# Fitting a nanobody to homoserine dehydrogenase

An aspartate on one helix of homoserine dehydrogenase, from Pseudomonadota, sits beneath the CDR2 loop of a designed nanobody, while CDR3 lies against a neighboring helix. All structures and binding effects described here are inferred by computation, not observed in experiments.

Target: MEQQNIAIIGLGRVGAVFLERLLQLDKHGINIVCVAELKETSGRLLAQDNEVKIVDLAEMITISNEIEIIFDFTGDDKTRKTLRDKLALVNNHYTIVAPENIAKIIWAVMGNQIPFPDFHNEKGY

Starting nanobody: QVQLVESGGGLVQAGGSLRLSCAASGFTFSTYLMAWYRQAPGKEREWVAAIASKTGTTKYADSVKGRFTISRDNAKNTVYLQMNSLKPEDTAVYYCYVLSALEYWGQGTQVTVSA

In silico complex, binder last:
Amino acid sequence: MEQQNIAIIGLGRVGAVFLERLLQLDKHGINIVCVAELKETSGRLLAQDNEVKIVDLAEMITISNEIEIIFDFTGDDKTRKTLRDKLALVNNHYTIVAPENIAKIIWAVMGNQIPFPDFHNEKGY
Amino acid sequence: QVQLVESGGGLVQAGGSLRLSCAASGFTFSTYLMAWYRQAPGKEREWVAAIASKTGTTKYADSVKGRFTISRDNAKNTVYLQMNSLKPEDTAVYYCYVLSALEYWGQGTQVTVSA
Repeated sequence: MEQQNIAIIGLGRVGAVFLERLLQLDKHGINIVCVAELKETSGRLLAQDNEVKIVDLAEMITISNEIEIIFDFTGDDKTRKTLRDKLALVNNHYTIVAPENIAKIIWAVMGNQIPFPDFHNEKGY
Repeated sequence: QVQLVESGGGLVQAGGSLRLSCAASGFTFSTYLMAWYRQAPGKEREWVAAIASKTGTTKYADSVKGRFTISRDNAKNTVYLQMNSLKPEDTAVYYCYVLSALEYWGQGTQVTVSA
């Protein structure tokens, strides 16, 4: 049985809601390998409360061979570029860095009537 | 139908205290992380504090750490924010928030701290 191994970067309001939805899903088919959040946020607390592994970006890159998709909710073009550059440095060309607009599409496809949170601290995708 | 109703706001002098309450209904309160946010005029809404459902662990924004205490009473479906040593900078509308797939906000309660 194949699972989709994912990671999440940025657990502000947007990333936290995404994480919470994933934690409510049947675990069949999705595995959250790790999350990264530098600041004390509700999302970081949610991850701790559910024993989800919290790492920094360097550790995420070192284990990226186990991760198929990294969802980037930082809203920061510089973070996304850094992720892509660091993945390339370790010869990882298969891990997908999914920007926030991919998550918006996933949200819409999930058929929920709840609007996707759309506010960030910075310009992004 | 989910409802979050904040109360306890008002006008207070700097150095004073207020206790905010948020009565929740329409969902299984005890299983969700609850948080408080605030929004000052002309500013973005900012996170203030959160309390986890499983462990009861609390976290606070640096600006309020040591002055504010979040707590919950699962028997009453209520989350509280005890605000001590209030400063004019704490003046804002305070919002109760449930972190869930259904994401809900209260209407907000005004806190005004005069110098």

Residues are numbered sequentially along each chain, not by an antibody scheme. Mutations are always in the nanobody, and each trial is compared with the baseline, the best design so far.

## Trial 1

What happens with L33->F and S53->N together? L33 in CDR1 rests on target S42, L45 and L46, and S53 in CDR2 hydrogen-bonds to target D49.

The pair is predicted to bind far worse, and no reliable complex emerges. Either larger side chain could crowd the target helix.

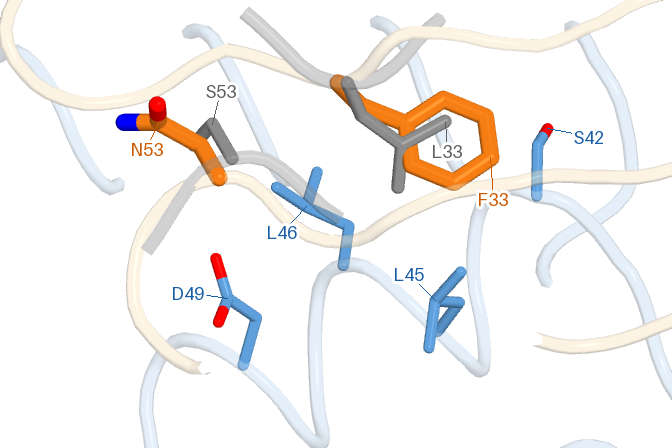
L33->F and S53->N near target S42, L45, L46 and D49, with old side chains gray, new ones orange and target residues blue. These views use one predicted model apiece and draw its polar contacts as dashes; some don't hold up in repeat predictions, and the text doesn't count them.

## Trial 2

How do Y32->K and K54->Y fare? Y32 in CDR1 grazes target E20, while K54 in CDR2 lies against target D49 and hydrogen-bonds to it and N50.

They are expected to reduce affinity. K32 forms a salt bridge with E20 and Y54 keeps the D49 contacts, but the N50 bond disappears. Nanobody E103 gains packing on target R13, while L99 leaves target S42 and L46. The losses apparently outweigh the gains.

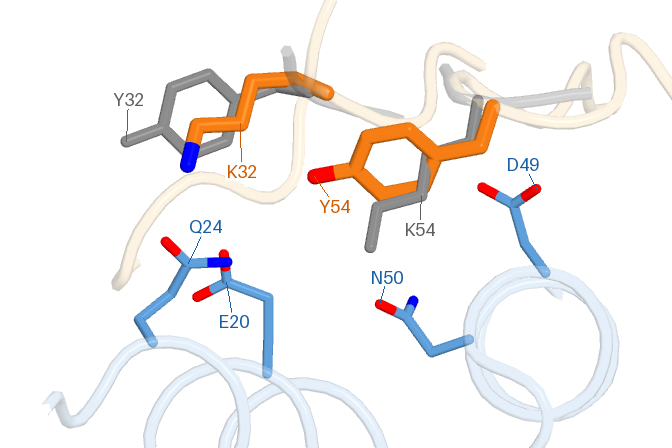
Y32->K and K54->Y near target E20, Q24, D49 and N50.

## Trial 3

What does S53->M do alone? The serine bonds to target D49 through both backbone and side chain.

It is computed to be strongly unfavorable, leaving the binding mode uncertain. Methionine, like asparagine in trial 1, is larger than serine, suggesting that a compact hydroxyl suits this spot.

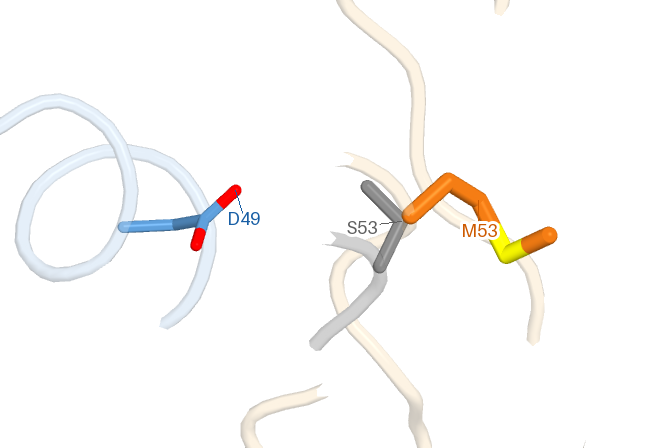
S53->M beside target D49.

## Trial 4

What follows from A50->N with K54->R? A50 in CDR2 lightly brushes target S42 and L45, and K54 bonds to target D49 and N50.

Predicted binding is far weaker, with no dependable placement. Arginine preserves the charge, but its broader tip or the added bulk at 50 may fit poorly.

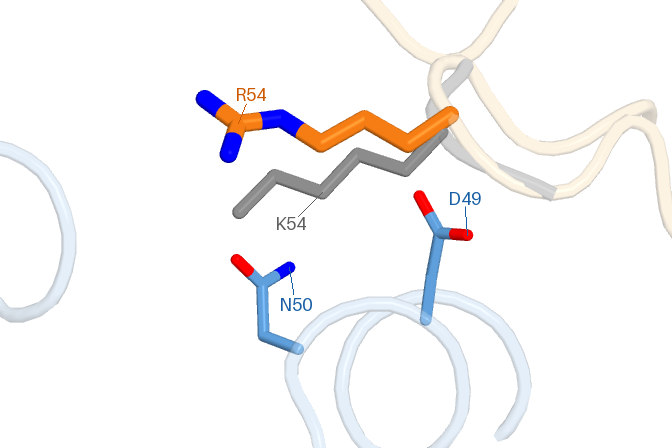
K54->R near target D49 and N50, overlaid on the earlier design's pose.

## Trial 5

How does Y32->L affect binding, given that the tyrosine only skims target E20?

The predicted effect is strongly negative, and the nanobody finds no convincing position. So faint a contact does not explain this; the ring may help shape the loops.

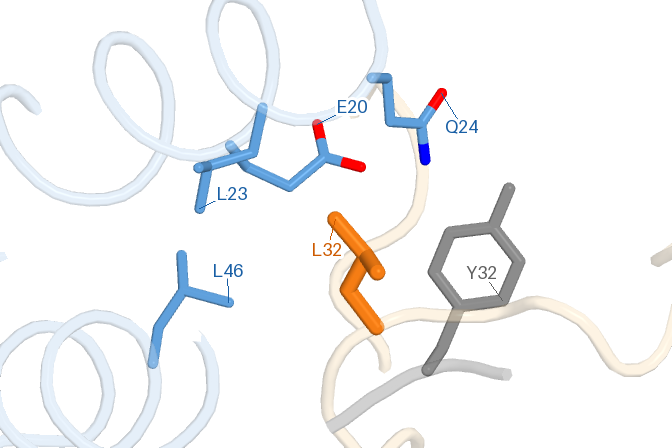
Y32->L near target E20, L23, Q24 and L46.

## Trial 6

What comes of L99->P? This CDR3 leucine spans two target helices, touching A16, V17, S42 and L46.

The variant is predicted to bind far more weakly and has no trustworthy pose. Proline has less reach and restricts the backbone, which probably distorts CDR3.

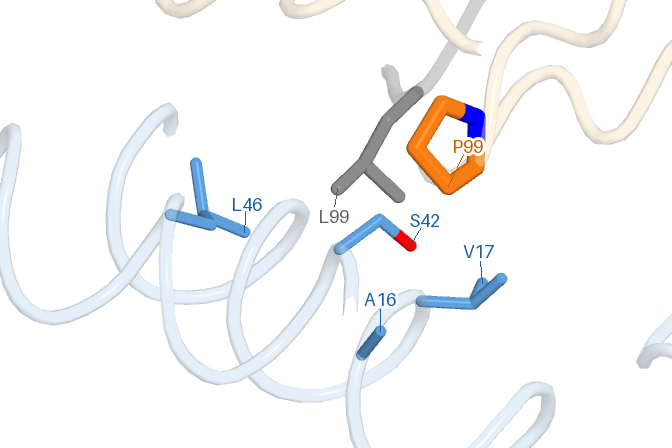
L99->P near target A16, V17, S42 and L46.

## Trial 7

How do A35->H and E103->M perform? A35 in CDR1 just reaches target S42, while E103 in CDR3 salt-bridges target R13 and rests on V17.

They are expected to reduce affinity sharply, with no well-defined complex. Methionine cannot pair with arginine's charge, and histidine may need too much room; either could be responsible.

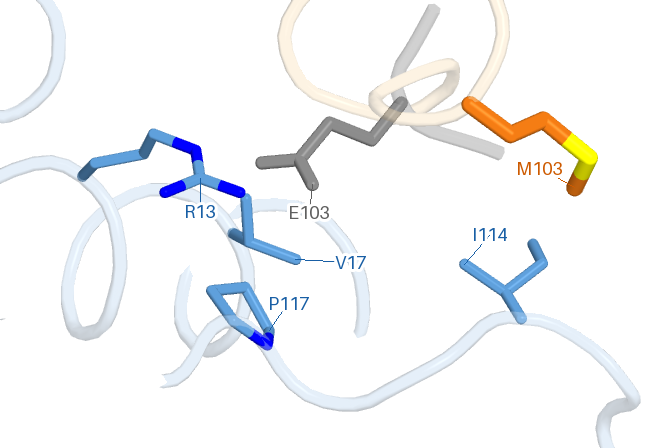
E103->M near target R13, V17, I114 and P117, overlaid on the earlier design's pose.

## Trial 8

What is the effect of A52->E, where a CDR2 alanine sits against target L45 and D49?

It is computed to be highly unfavorable, and no reliable pose results. Glutamate likely crowds this spot while bringing negative charge next to D49.

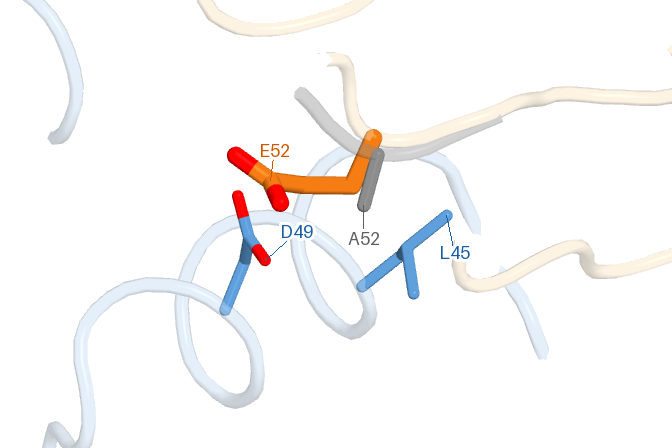
A52->E near target L45 and D49, overlaid on the earlier design's pose.

## Trial 9

What about L102->E? This CDR3 leucine leans on target I114, in a loop.

The variant is predicted to bind better and becomes the baseline. E102 still rests on I114, while nanobody Y32 gains a hydrogen bond to target Q24 and E103 packs against target R13. With no new partner for glutamate itself, the benefit may come from a shift in how the nanobody sits.

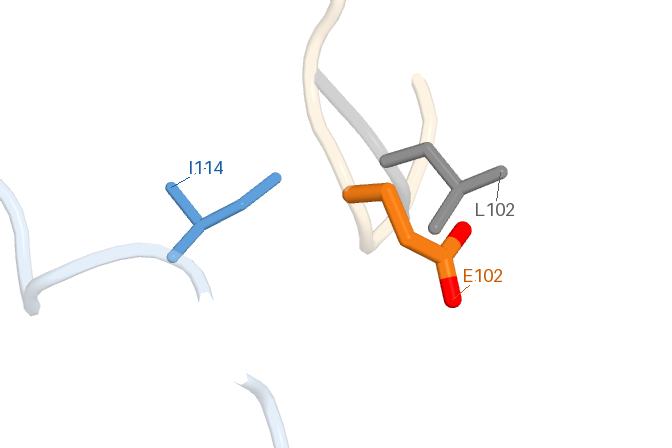
L102->E beside target I114.

## Trial 10

What do A52->L and T55->V produce? A52 contacts target L45 and D49, and T55, also in CDR2, bonds to D49 through backbone and side chain.

The pair is predicted to bind much worse, without a credible complex. Valine resembles threonine in shape but lacks its hydroxyl, and leucine may overfill position 52, as glutamate seemed to.

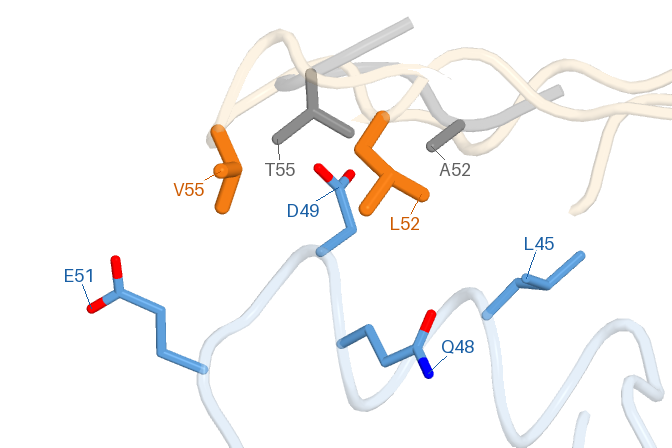
A52->L and T55->V near target L45, Q48, D49 and E51.

## Trial 11

How do L99->I and A101->G change CDR3? L99 touches target A16, V17, S42 and L46; in this baseline, A101 only grazes target V17, E20, R21 and W107.

Together they are expected to enhance affinity, and both join E102 in the baseline. I99 packs against A16, V17 and E20, giving up S42 and L46, and nanobody L33 also leaves S42. The G101 backbone hydrogen-bonds to E20 and R21. The loop plausibly settles closer to this helix, though neither mutation is tested alone.

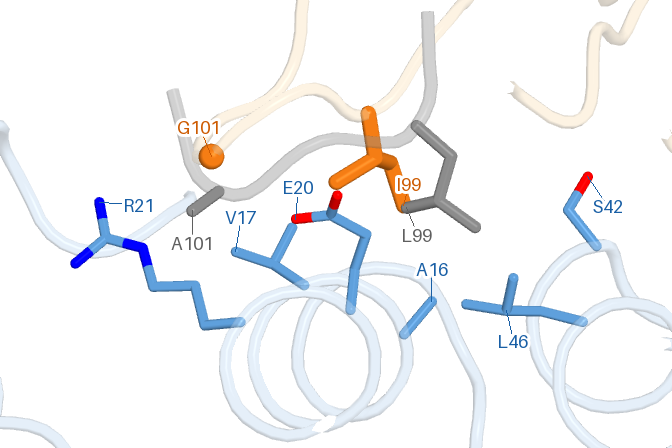
L99->I and A101->G near target A16, V17, E20, R21, S42 and L46.

## Trial 12

What happens with G101->E, at the glycine whose backbone bonds to target E20 and R21?

The predicted effect on binding is large and negative. E101 keeps the R21 bond but loses the one to E20. Nanobody Y32 and L33 gain packing on target E20 and S42, respectively, while K59 loses its salt bridge to target E40 and E103 leaves target V17. Added bulk and repulsion from E20 probably displace the loop.

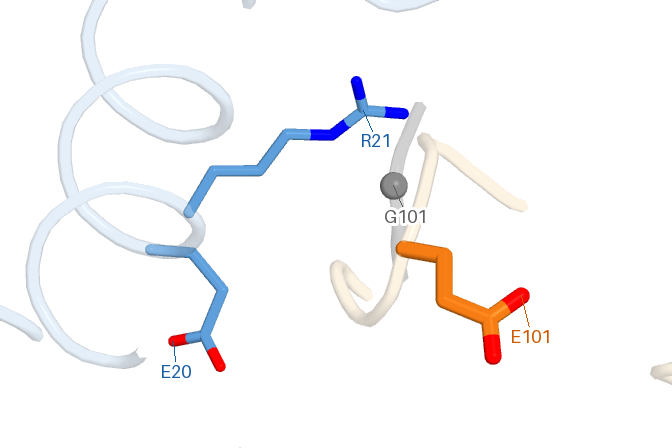
G101->E near target E20 and R21.

## Trial 13

How do L33->P and A50->V turn out? L33 now rests on target L45 and L46, and A50 lies at the fringe of target S42 and L45.

The combination is computed to be very unfavorable, leaving placement unresolved. Proline may disrupt the backbone and hydrophobic packing, or valine may be too large.

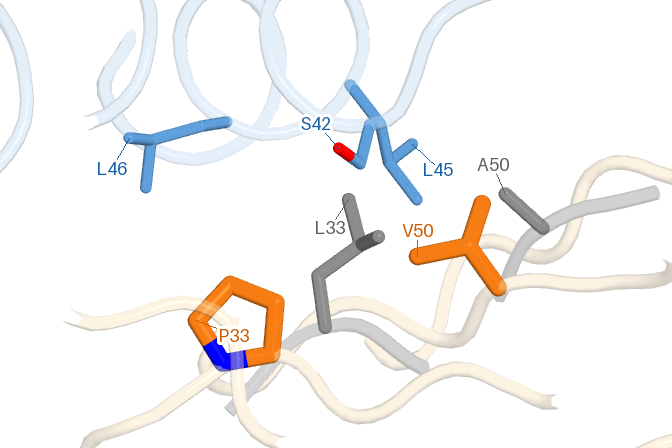
L33->P and A50->V near target S42, L45 and L46.

## Trial 14

What results from T31->K and S100->A? T31 in CDR1 has no lasting target contact, and S100 in CDR3 brushes target E20.

Predicted affinity is essentially unchanged, so the baseline stays. K31 finds no steady partner and A100 still brushes E20, suggesting that neither side chain contributes much. Nanobody K59 loses its salt bridge to target E40 at no evident net cost.

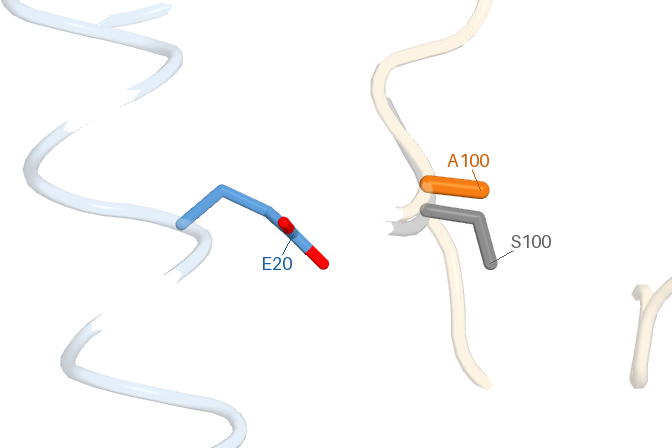
S100->A beside target E20.

## Trial 15

How does S100->A fare with E102->G? S100 skims target E20, and E102 rests on target I114.

The variant is predicted to bind about as well and is not carried forward. A100 keeps its faint contact, while G102 only grazes target W107 and I114. This suggests that trial 9 owes more to removing leucine than to adding charge.

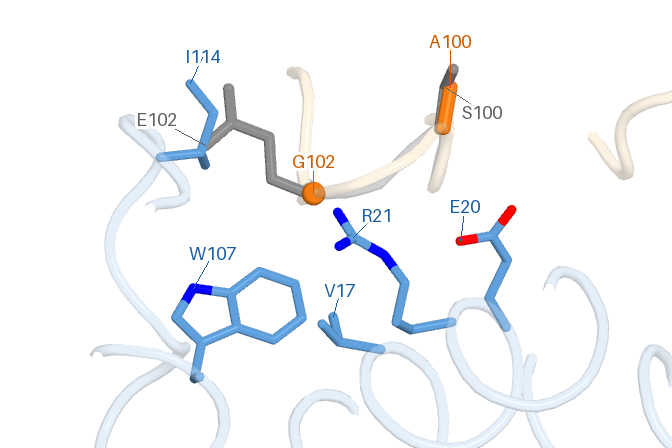
S100->A and E102->G near target V17, E20, R21, W107 and I114.

## Trial 16

What do A50->T and E102->Y bring? A50 lightly touches target S42 and L45, and E102 contacts target I114.

They are expected to reduce affinity greatly, and no dependable complex forms. Tyrosine may be too bulky, but every trial that enlarges A50 ends this way, always alongside another mutation, so the cause remains open.

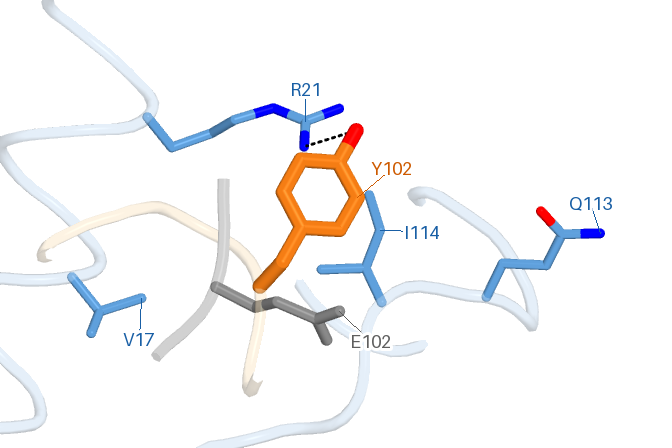
E102->Y near target V17, R21, Q113 and I114.

## The resulting design

The best design, from trial 11, carries L99->I, A101->G and L102->E. It is predicted to bind far more tightly than the start, with moderate confidence in the modelled interface.

Final nanobody: QVQLVESGGGLVQAGGSLRLSCAASGFTFSTYLMAWYRQAPGKEREWVAAIASKTGTTKYADSVKGRFTISRDNAKNTVYLQMNSLKPEDTAVYYCYVISGEEYWGQGTQVTVSA

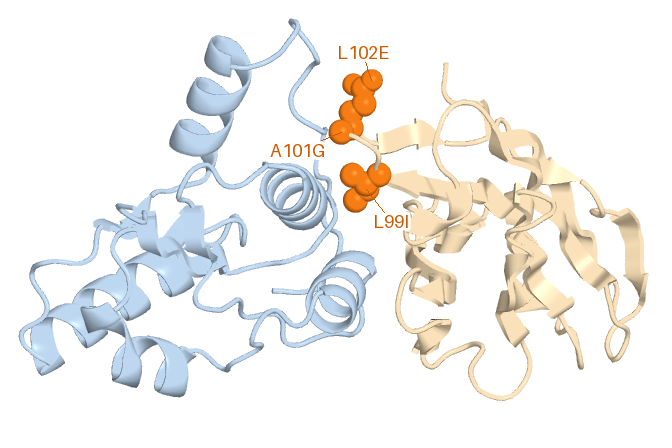
The whole final complex, with the target pale blue, the nanobody pale orange and side chains that differ from the start as orange spheres.

## What this target wants

Around target D49 and N50, the predictions favor the original CDR2: a small A52, hydroxyls at S53 and T55, and K54. Nanobody L33 and T57 cover target L45, with L33 also reaching L46. Framework W47 contacts target E40, T41 and S42, and K59 pairs with E40, although that salt bridge appears dispensable.

Along the other helix, they favor hydrophobic I99 against target A16, V17 and E20, together with G101, whose backbone bonds to target E20 and R21. Acidic E103 pairs with target R13, flanked by framework Y37 and W105. Position 102 does well with glutamate or glycine, and positions 31 and 100 tolerate the mutations tried.

The predictions argue against replacing Y32, enlarging 52 or 53, putting proline at 99, or placing glutamate at 52 or 101, next to the target's own acids. Keeping L33 and the alanines at 35 and 50 also looks prudent, though that evidence comes only from paired mutations.